The target was a DUF1617 domain-containing protein from Cohnella.

Target sequence: MKIKYGEIEFYSKWLLEHLTLAGKKSRMRVRLIEILGEHQAKFEKFRMDLIKEHARLDENGDIVVVEPDENGSGQADIIDPEAFRSDLQELLLEEFVIEENETNREMLLVLKECVDECPEAWSGKAALEYEAVCRLFDGIYKDE

Starting binder sequence: RRKLKGIKIVMLLLLKEDDGVFYRVFLVDKNGEPTKKDLTESEIRELFKEAGLSDEEIEKIVSKIKFKARKHGDFPGYDDSSLFFFDESLFQ

Folding the sequences together gives this model.
């Protein structure tokens, strides 16, 4: 299962808000959301590294902050904002893999069924969001 | 818009287990390393202070997390889980 870093928040919120689950199914949903949270922390590290690559640095190698507050907090002084936005967009489109192995098999297949059998009727944007979640699960274990 | 140095909280779950309620927090630590911690409410409040939140901001976000999470019984409590992404818009 391949997921873009920019999609983690959407999938995590959708799974929590739109699936009414009890017992084992609910715990499997939480397990998947925890895997997504681990990757969100990795993404944040990559985003911070990217900011440091594009920000003005002082003589100590620390990020120069524009109009810092009393605690030294503020926005990084980004030298080329267009280049930063382009690289950030590429980072958001990068994919990570949730392994389709025996350990994850029950979780992923049970959640796929929960998504496919979701009883809600969708209109507008919500219908497109449901389609995106369905497509995420449609590709799993296809080589079997 | 928080500190560019120090810890960065990225996601938090409020969970219930046999021993009570705890916060599972996904963050980037002081050394820039992605990590996961299981914290009590007292510990999560200290973590928010370390992340640069004011006492007022901490109370608002803790109250929002608890409002989204409940447990069954005669007293207000938490459900099995409550997902909460740490988002700067929560303080605007």
């Amino acid at each position: 299962m391949k997921i873009k870093y920019g999609e983690i928040e959407f999938y995590s919120k959708w799974l929590l808000e739109h699936l009414t689950l009890a017992g084992k199914k609910s715990r499997m949903r939480v397990r998947l959301i925890e895997i997504l949270g681990e990757h969100q922390a990795k993404f944040e590290k990559f985003r911070m590294d990217l900011i440091k690559e594009h920000a003005r640095l002082d003589e100590n190698g620390d990020i120069v902050v524009v109009e810092p507050d009393e605690n030294g907090s503020g926005q990084a002084d980004i030298i080329d904002p267009e280049a930063f936005r382009s690289d950030l967009q590429e980072l958001l489109l990068e994919e990570f893999v949730i392994e389709e192995n025996e350990t994850n098999r029950e979780m992923l297949l049970v959640l796929k069924e929960c998504v496919d059998e979701c009883p809600e009727a969708w209109s507008g944007k919500a219908a497109l969001e449901y389609e995106a979640v369905c497509r995420l699960f449609d590709g799993i274990y296809k080589d079997e | 818009r928080r500190k560019l140095k120090g810890i960065k909280i990225v996601m938090l779950l409020l969970l219930k287990e046999d021993d009570g309620v705890f916060y599972r927090v996904f963050l980037v630590d002081k050394n820039g390393e992605p990590t996961k911690k299981d914290l009590t409410e007292s510990e999560i409040r200290e973590l928010f202070k370390e992340a640069g939140l004011s006492d007022e901001e901490i109370e608002k976000i803790v109250s929002k997390i608890k409002f989204k999470a409940r447990k069954h019984g005669d007293f207000p409590g938490y459900d099995d889980s409550s997902l909460f992404f740490f988002d700067e818009s929560l303080f605007q």

All structures and binding outcomes described here were computed, and none was measured.

Applied to the starting binder, M11Q and D55P were predicted to be highly detrimental to binding. The candidate could not be placed reliably on the target. Met11 had rested against target Ile33 and Gly37, a nonpolar patch that may suit glutamine poorly. Asp55 had made no lasting contact, but proline could have disrupted its helix.

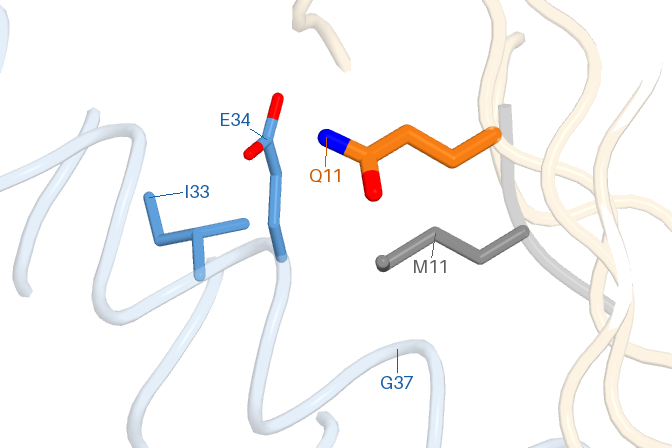
M11Q overlaid on the earlier pose near target Ile33 and Gly37, with the old side chain gray, the new one orange and target residues blue. The close-ups each come from a single predicted structure, whose polar contacts are dashed; the discussion ignores those that don't recur across predictions.

For K3Q, F26R and L83I, the predicted binding verdict was much worse, with no dependable pose. Lys3 had only grazed target Ser73. Phe26, however, had covered target Glu34, Gly37 and Glu38, and Leu83 had met target Ser12, Leu16 and Ile33. Losing the flat ring or moving the leucine's branch point may have spoiled the fit.

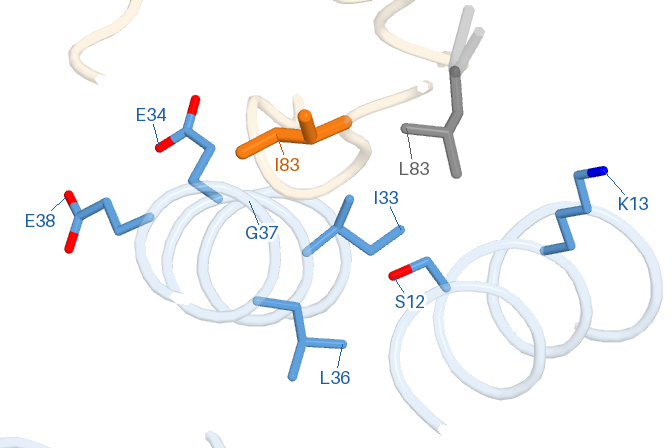
L83I overlaid on the earlier pose near target Ser12, Lys13 and Ile33.

Introduced together, L15I, R24K and L27K were a large setback for predicted binding. The binder's position became uncertain. Both leucines had been marginal contacts, whereas Arg24 had formed a salt bridge with target Glu34. Lysine kept the charge, so side-chain shape or a disturbed binder sheet may have mattered.

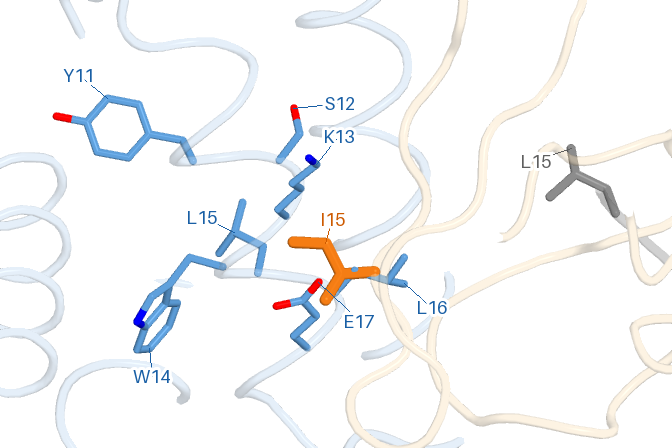
L15I overlaid on the earlier pose, with target Tyr11 through Glu17.

Carrying L4G, P76D and S81A, the binder was predicted to bind better than the starting design. Gly4 gave up the leucine's contacts with target Ile63 and Ala76, position 76 of the binder stayed off the interface, and Ala81, like serine, only brushed target Leu16 and Val30. Target Ile33 exchanged binder Leu83 for Leu13 as a partner. These contacts did not explain the gain. The candidate became the current lead, and all three substitutions were carried forward.

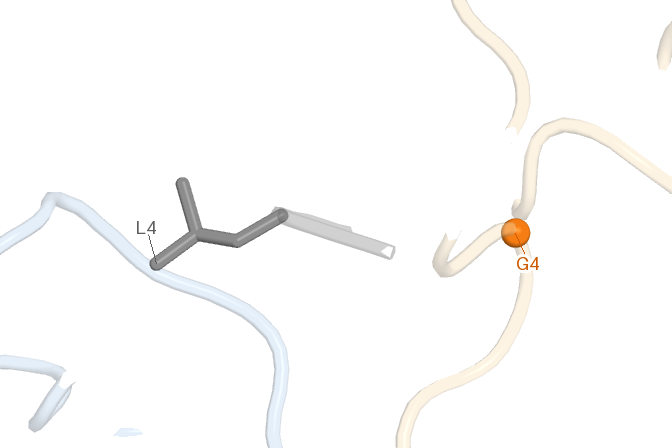
L4G with the old binder overlaid on the new pose and no target residue close enough to draw.

Applied to the current lead, K5Q, R24D and F85H were predicted to harm binding severely. No reliable complex emerged. Lys5 had lain off the interface, but aspartate replaced the salt-bridge partner of target Glu34 with a like charge. The more polar histidine may also have been a poor substitute for Phe85, which had spanned target Ile8, Glu9, Ser12, Lys13 and Gln40.

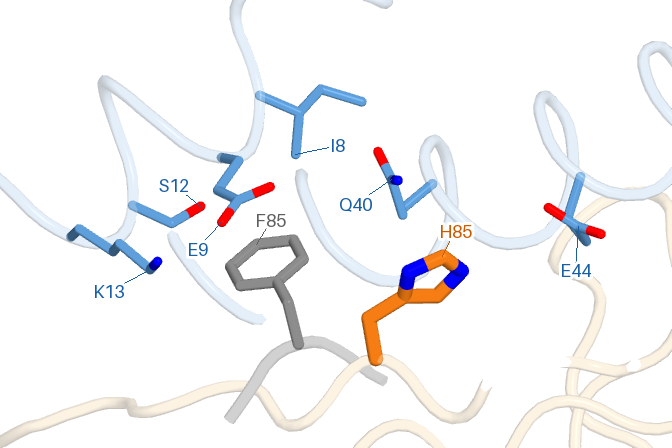
F85H overlaid on the earlier pose near target Ile8, Ser12 and Gln40.

The computed verdict on H72R with L83E was weaker binding. Unlike histidine, Arg72 reached target Leu16 and hydrogen-bonded to its backbone. Glu83, however, lost the leucine's contacts with target Ser12, Lys13 and Leu16, and the binder moved. The new hydrogen bond may not have compensated for the lost hydrophobic packing.

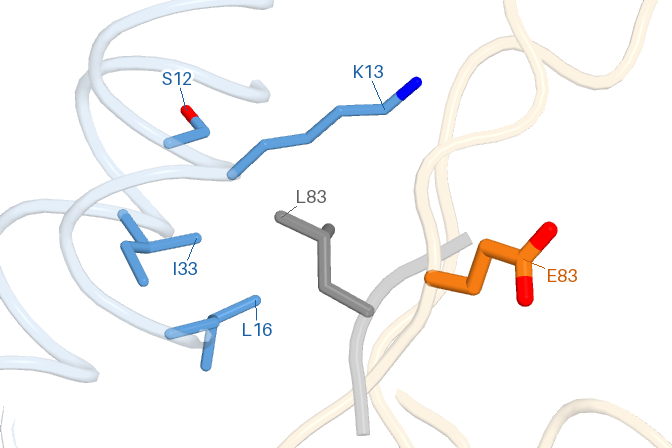
L83E near target Ser12, Lys13 and Leu16.

Introducing K3Y and M11H set predicted binding back sharply. Where Lys3 had met target Asn71, Tyr3 lay against target Ile63 and formed a backbone-to-backbone hydrogen bond with Gly74. His11 still touched target Gly37, but the binder shifted and its Val28 left target Lys45. A rigid, polar ring at position 11 may have fitted poorly against the target helix.

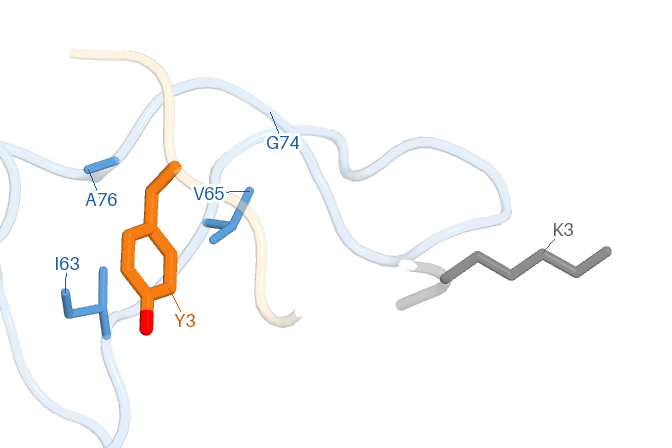
K3Y near target Ile63 and Gly74, with the old binder overlaid on the new pose.

With R2I, K8L and V10I, the binder was expected to bind far worse than the current lead. Ile2 lost the arginine's faint contacts. Leu8 removed a like-charge pairing with target Arg47 but loosened the contact with Glu44, and Ile10 kept target Gln40 and Glu44 while losing Ala41. Binder Val28 separated from target Glu44, Lys45 and Met48, suggesting that the altered strand no longer let the sheet lie flush.

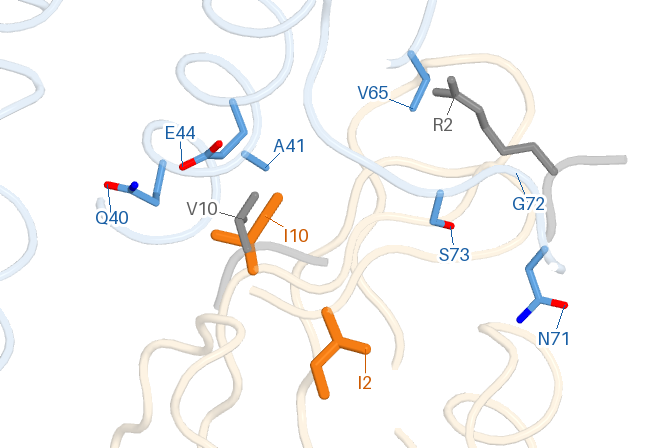
V10I and R2I with target Gln40, Ala41, Glu44, Asn71 and Ser73.

Applied together, I65A and A81H were predicted to be detrimental to binding. His81 made firmer contact with target Val30 than alanine had, and position 65 touched the target in neither form. The contacts did not account for the decline, although shortening Ile65 could have weakened the binder's own packing.

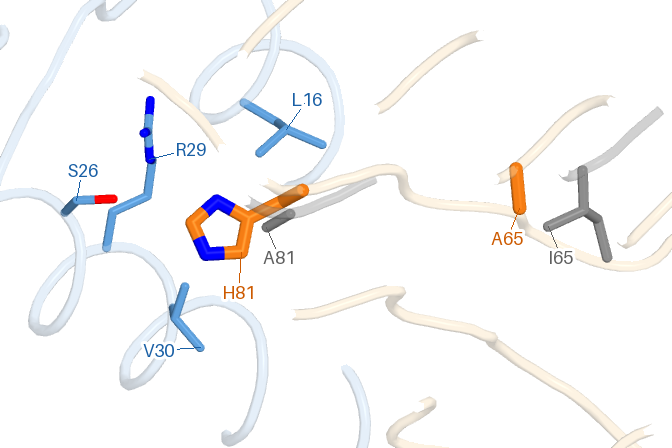
A81H and I65A with target Leu16, Ser26 and Val30.

For M11Q with L83M, the modelled verdict was a steep fall in binding. Gln11 only skimmed target Ile33 and Gly37, Met83 lost all of the leucine's contacts, and the binder changed position. Because methionine is also hydrophobic, the result suggested that shape might matter at position 83, although M11Q could have caused the loss.

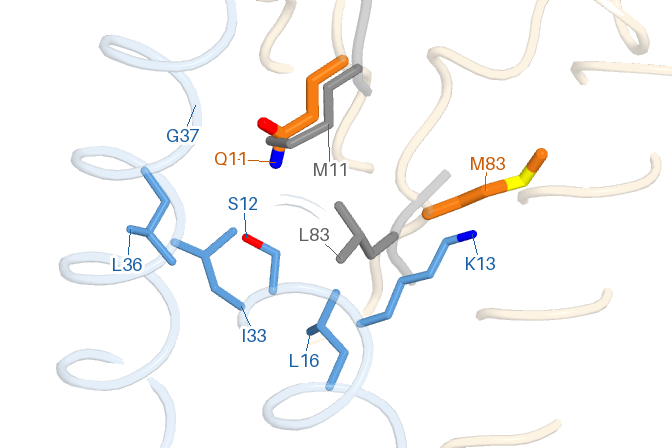
L83M and M11Q with target Ser12, Leu16, Ile33 and Gly37.

Introduced into the current lead, K3F and I44L were an improvement in predicted binding. Phe3 traded the lysine's contact with target Asn71 for packing against Ile51 and Ile63, and its backbone hydrogen-bonded to that of target Gly74. Position 44 of the binder remained off the interface. An aromatic ring against two aliphatic side chains was the likelier source of the gain, though it was not tested alone. Tyr3 had made similar contacts, which cast further suspicion on its companion, M11H. This candidate became the current lead, with both substitutions retained.

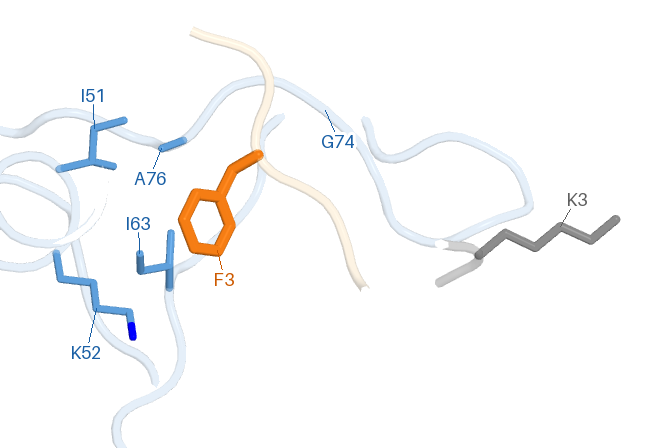
K3F near target Ile51, Ile63 and Gly74, with the old binder overlaid on the new pose.

Carrying H72R and A81H, the binder was predicted to bind less well than the current lead. Arg72 again hydrogen-bonded to the backbone of target Leu16, and His81 extended to target Ser26 and Val30. Binder Met11 gained target Ile33, while Leu83 lost target Lys13. The mostly added contacts offered no clear explanation.

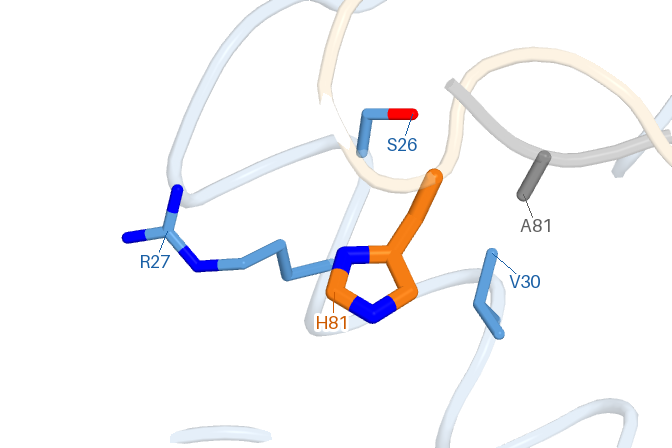
A81H near target Ser26 and Val30, with the old binder overlaid on the new pose.

Applied to the current lead, K5Q and F26M were predicted to impair binding greatly. Gln5 added only a glancing contact with target Ser73. Met26 kept target Glu34 and Gly37 but lost Glu38, while binder Phe3 and Val28 lost target Ile51 and Lys45, respectively. Glycine leaves a shallow space on a helix, which a broad ring probably covered better than a flexible chain.

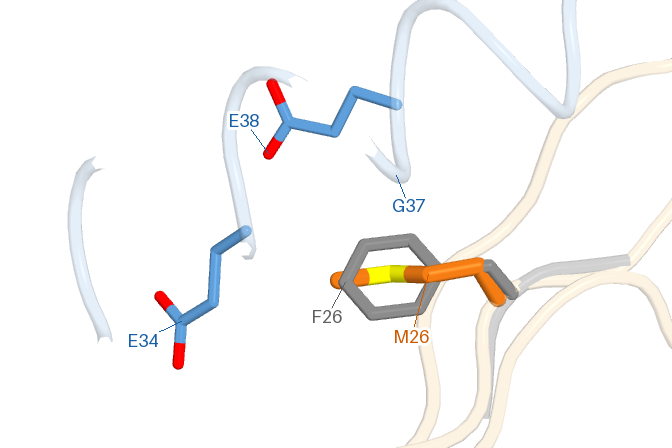
F26M near target Glu34, Gly37 and Glu38.

On this lead, the predicted verdict for H72R with L83E was again worse binding. Arg72 only approached target Leu16. Glu83 met target Ser12 and Leu16 instead of Ser12 and Lys13, and binder Val28 lost target Lys45. Glutamate could therefore reach this patch, but placing a charge beside a leucine may have been costly.

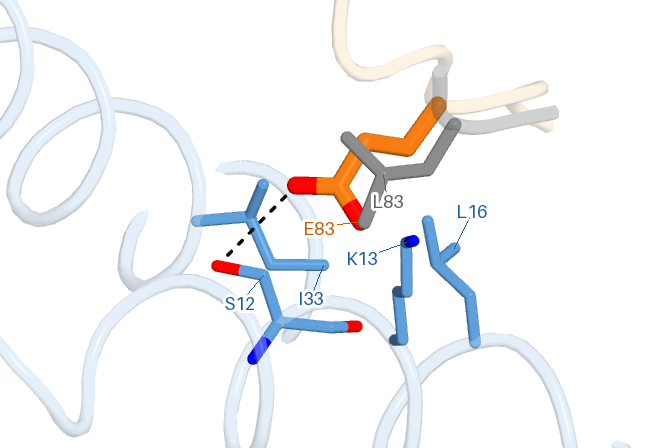
L83E with target Ser12, Lys13 and Leu16.

Introduced as a pair, A81H and L83E were a setback for computed binding. His81 merely grazed target Ser26, Glu83 disengaged, and the binder shifted. Its Arg1 and Arg2 gained hydrogen bonds to target Ala76 and Arg47, but Phe85 lost target Ile8 and Glu9, and Val28 lost Lys45. The strand bearing positions 81 to 85 appeared to have loosened.

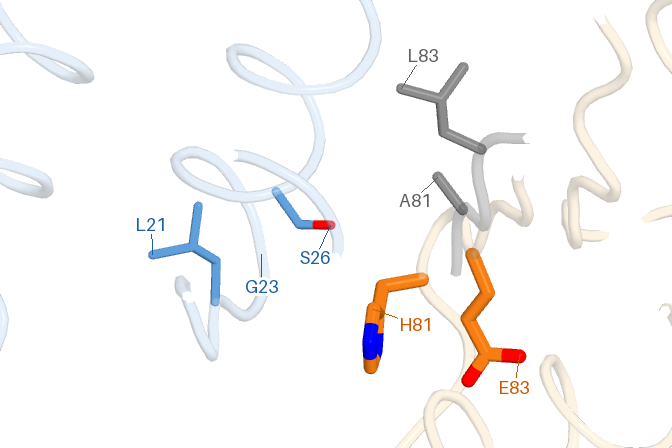
L83E and A81H with target Leu21, Gly23 and Ser26, the old binder overlaid on the new pose.

Carrying L15Y, L83D and F85N, the binder was predicted to bind far more weakly than the current lead. Tyr15 preserved the contact with target Val30 and added a hydrogen bond to Glu34. However, Asp83 retained only a faint contact with target Lys13, and Asn85 lost the phenylalanine's entire footprint. Gains at binder Arg1 and Met11 apparently could not offset replacing two hydrophobic side chains with short polar ones.

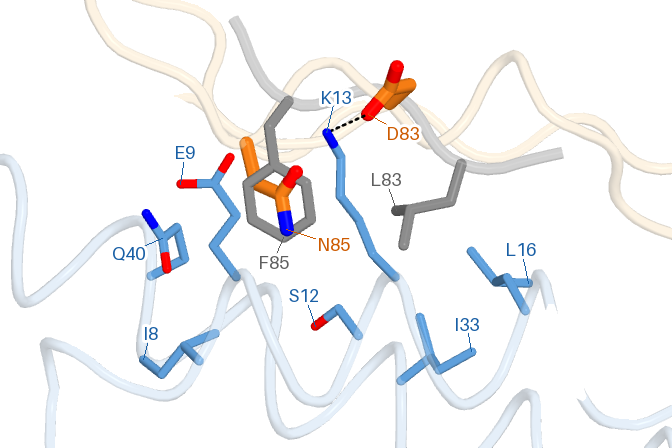
F85N and L83D with target Ile8, Ser12, Lys13 and Gln40.

Applied in combination, H72R, A81H and L83E were predicted to be unfavorable for binding. Arg72 and Glu83 only brushed target Leu16, and His81 made no lasting contact. Despite a few gains elsewhere, binder Phe3 lost target Ile51 and Val28 lost Lys45. Every pair of these substitutions had also fared worse, so no single one explained all the declines.

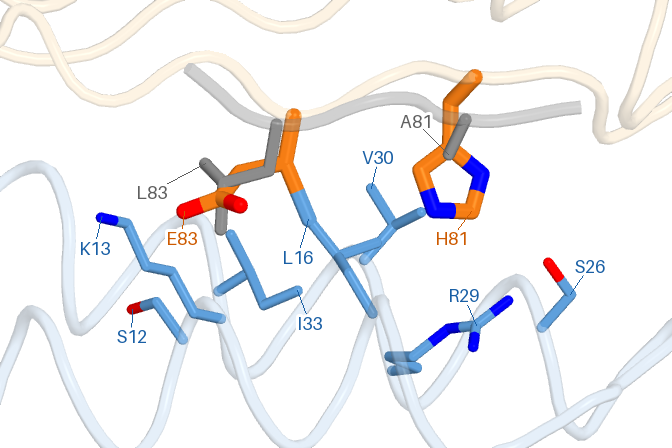
L83E and A81H with target Ser12, Leu16, Ser26 and Val30.

The predicted verdict on F3M, M11K and R24E was much poorer binding, and no trustworthy pose was obtained. Methionine removed the ring that had met target Ile51 and Ile63, lysine put a charge where Met11 had touched target Gly37, and glutamate reversed the charge facing target Glu34. Any of these could have contributed.

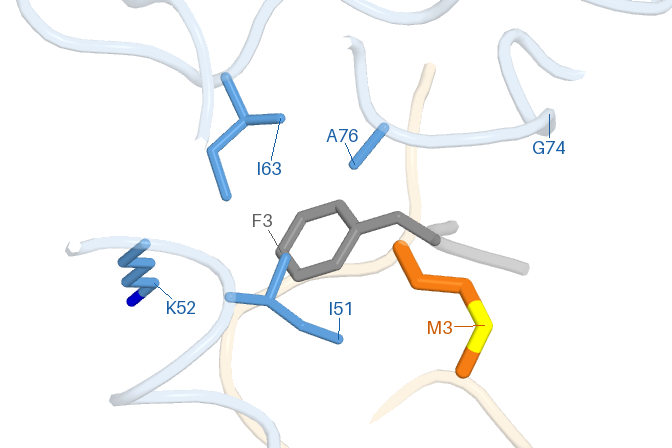
F3M overlaid on the earlier pose near target Ile51, Ile63 and Gly74.

Introduced into the current lead, F3K, E50K and D87N reduced predicted binding. Lys3 lost the phenylalanine's packing and backbone hydrogen bond, the binder moved, and its Phe85 left target Lys13. Position 50 stayed off the interface. Asn87 removed a like-charge pairing with target Glu9, but any benefit was apparently outweighed, consistent with a role for Phe3.

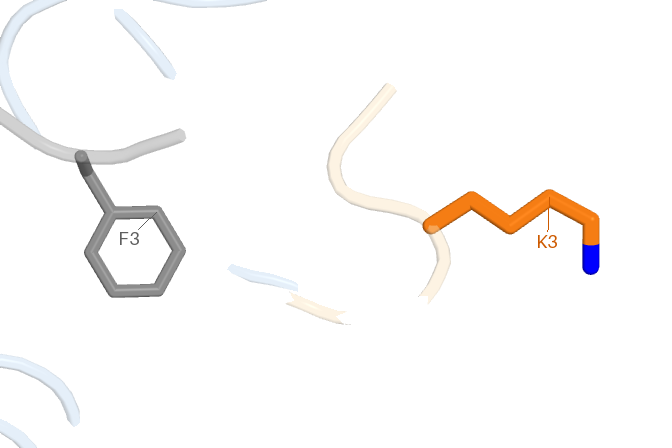
F3K with the old binder overlaid on the new pose and no target residue close enough to draw.

The best design carried K3F, L4G, I44L, P76D and S81A. It was predicted to bind far better than the starting binder, with a confidently modelled interface.

Final binder sequence: RRFGKGIKIVMLLLLKEDDGVFYRVFLVDKNGEPTKKDLTESELRELFKEAGLSDEEIEKIVSKIKFKARKHGDFDGYDDASLFFFDESLFQ

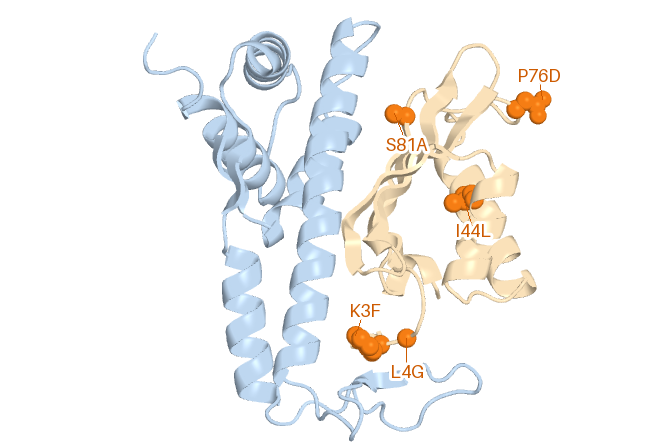
The final complex, with the target pale blue, the binder pale orange and side chains differing from the start shown as orange spheres.

Overall, the predictions favored a largely hydrophobic sheet laid across the target's helices, although no substitution was tested alone. On the binder, they favored phenylalanine at position 3 against target Ile51 and Ile63, at 26 over target Gly37, and at 85 across target Ile8, Glu9, Ser12, Lys13 and Gln40. Nonpolar Met11 beside target Gly37 and Leu83 beside target Ser12 and Lys13 were also preferred. Compact binder residues Val10, Val28 and Pro34 lined the target helix from Gln40 to Met48, while binder Arg24 and Lys36 formed salt bridges with target Glu34 and Glu38.

The predictions disfavored candidates with polar or charged residues at binder positions 11, 83 and 85, loss of a phenylalanine ring, or an acid at 24. Even conservative exchanges at 10, 24 and 83 appeared only in poorer candidates. Extra peripheral contacts from Arg72 or His81, and removal of the like-charge pairs at Lys8 or Asp87, never accompanied a predicted gain.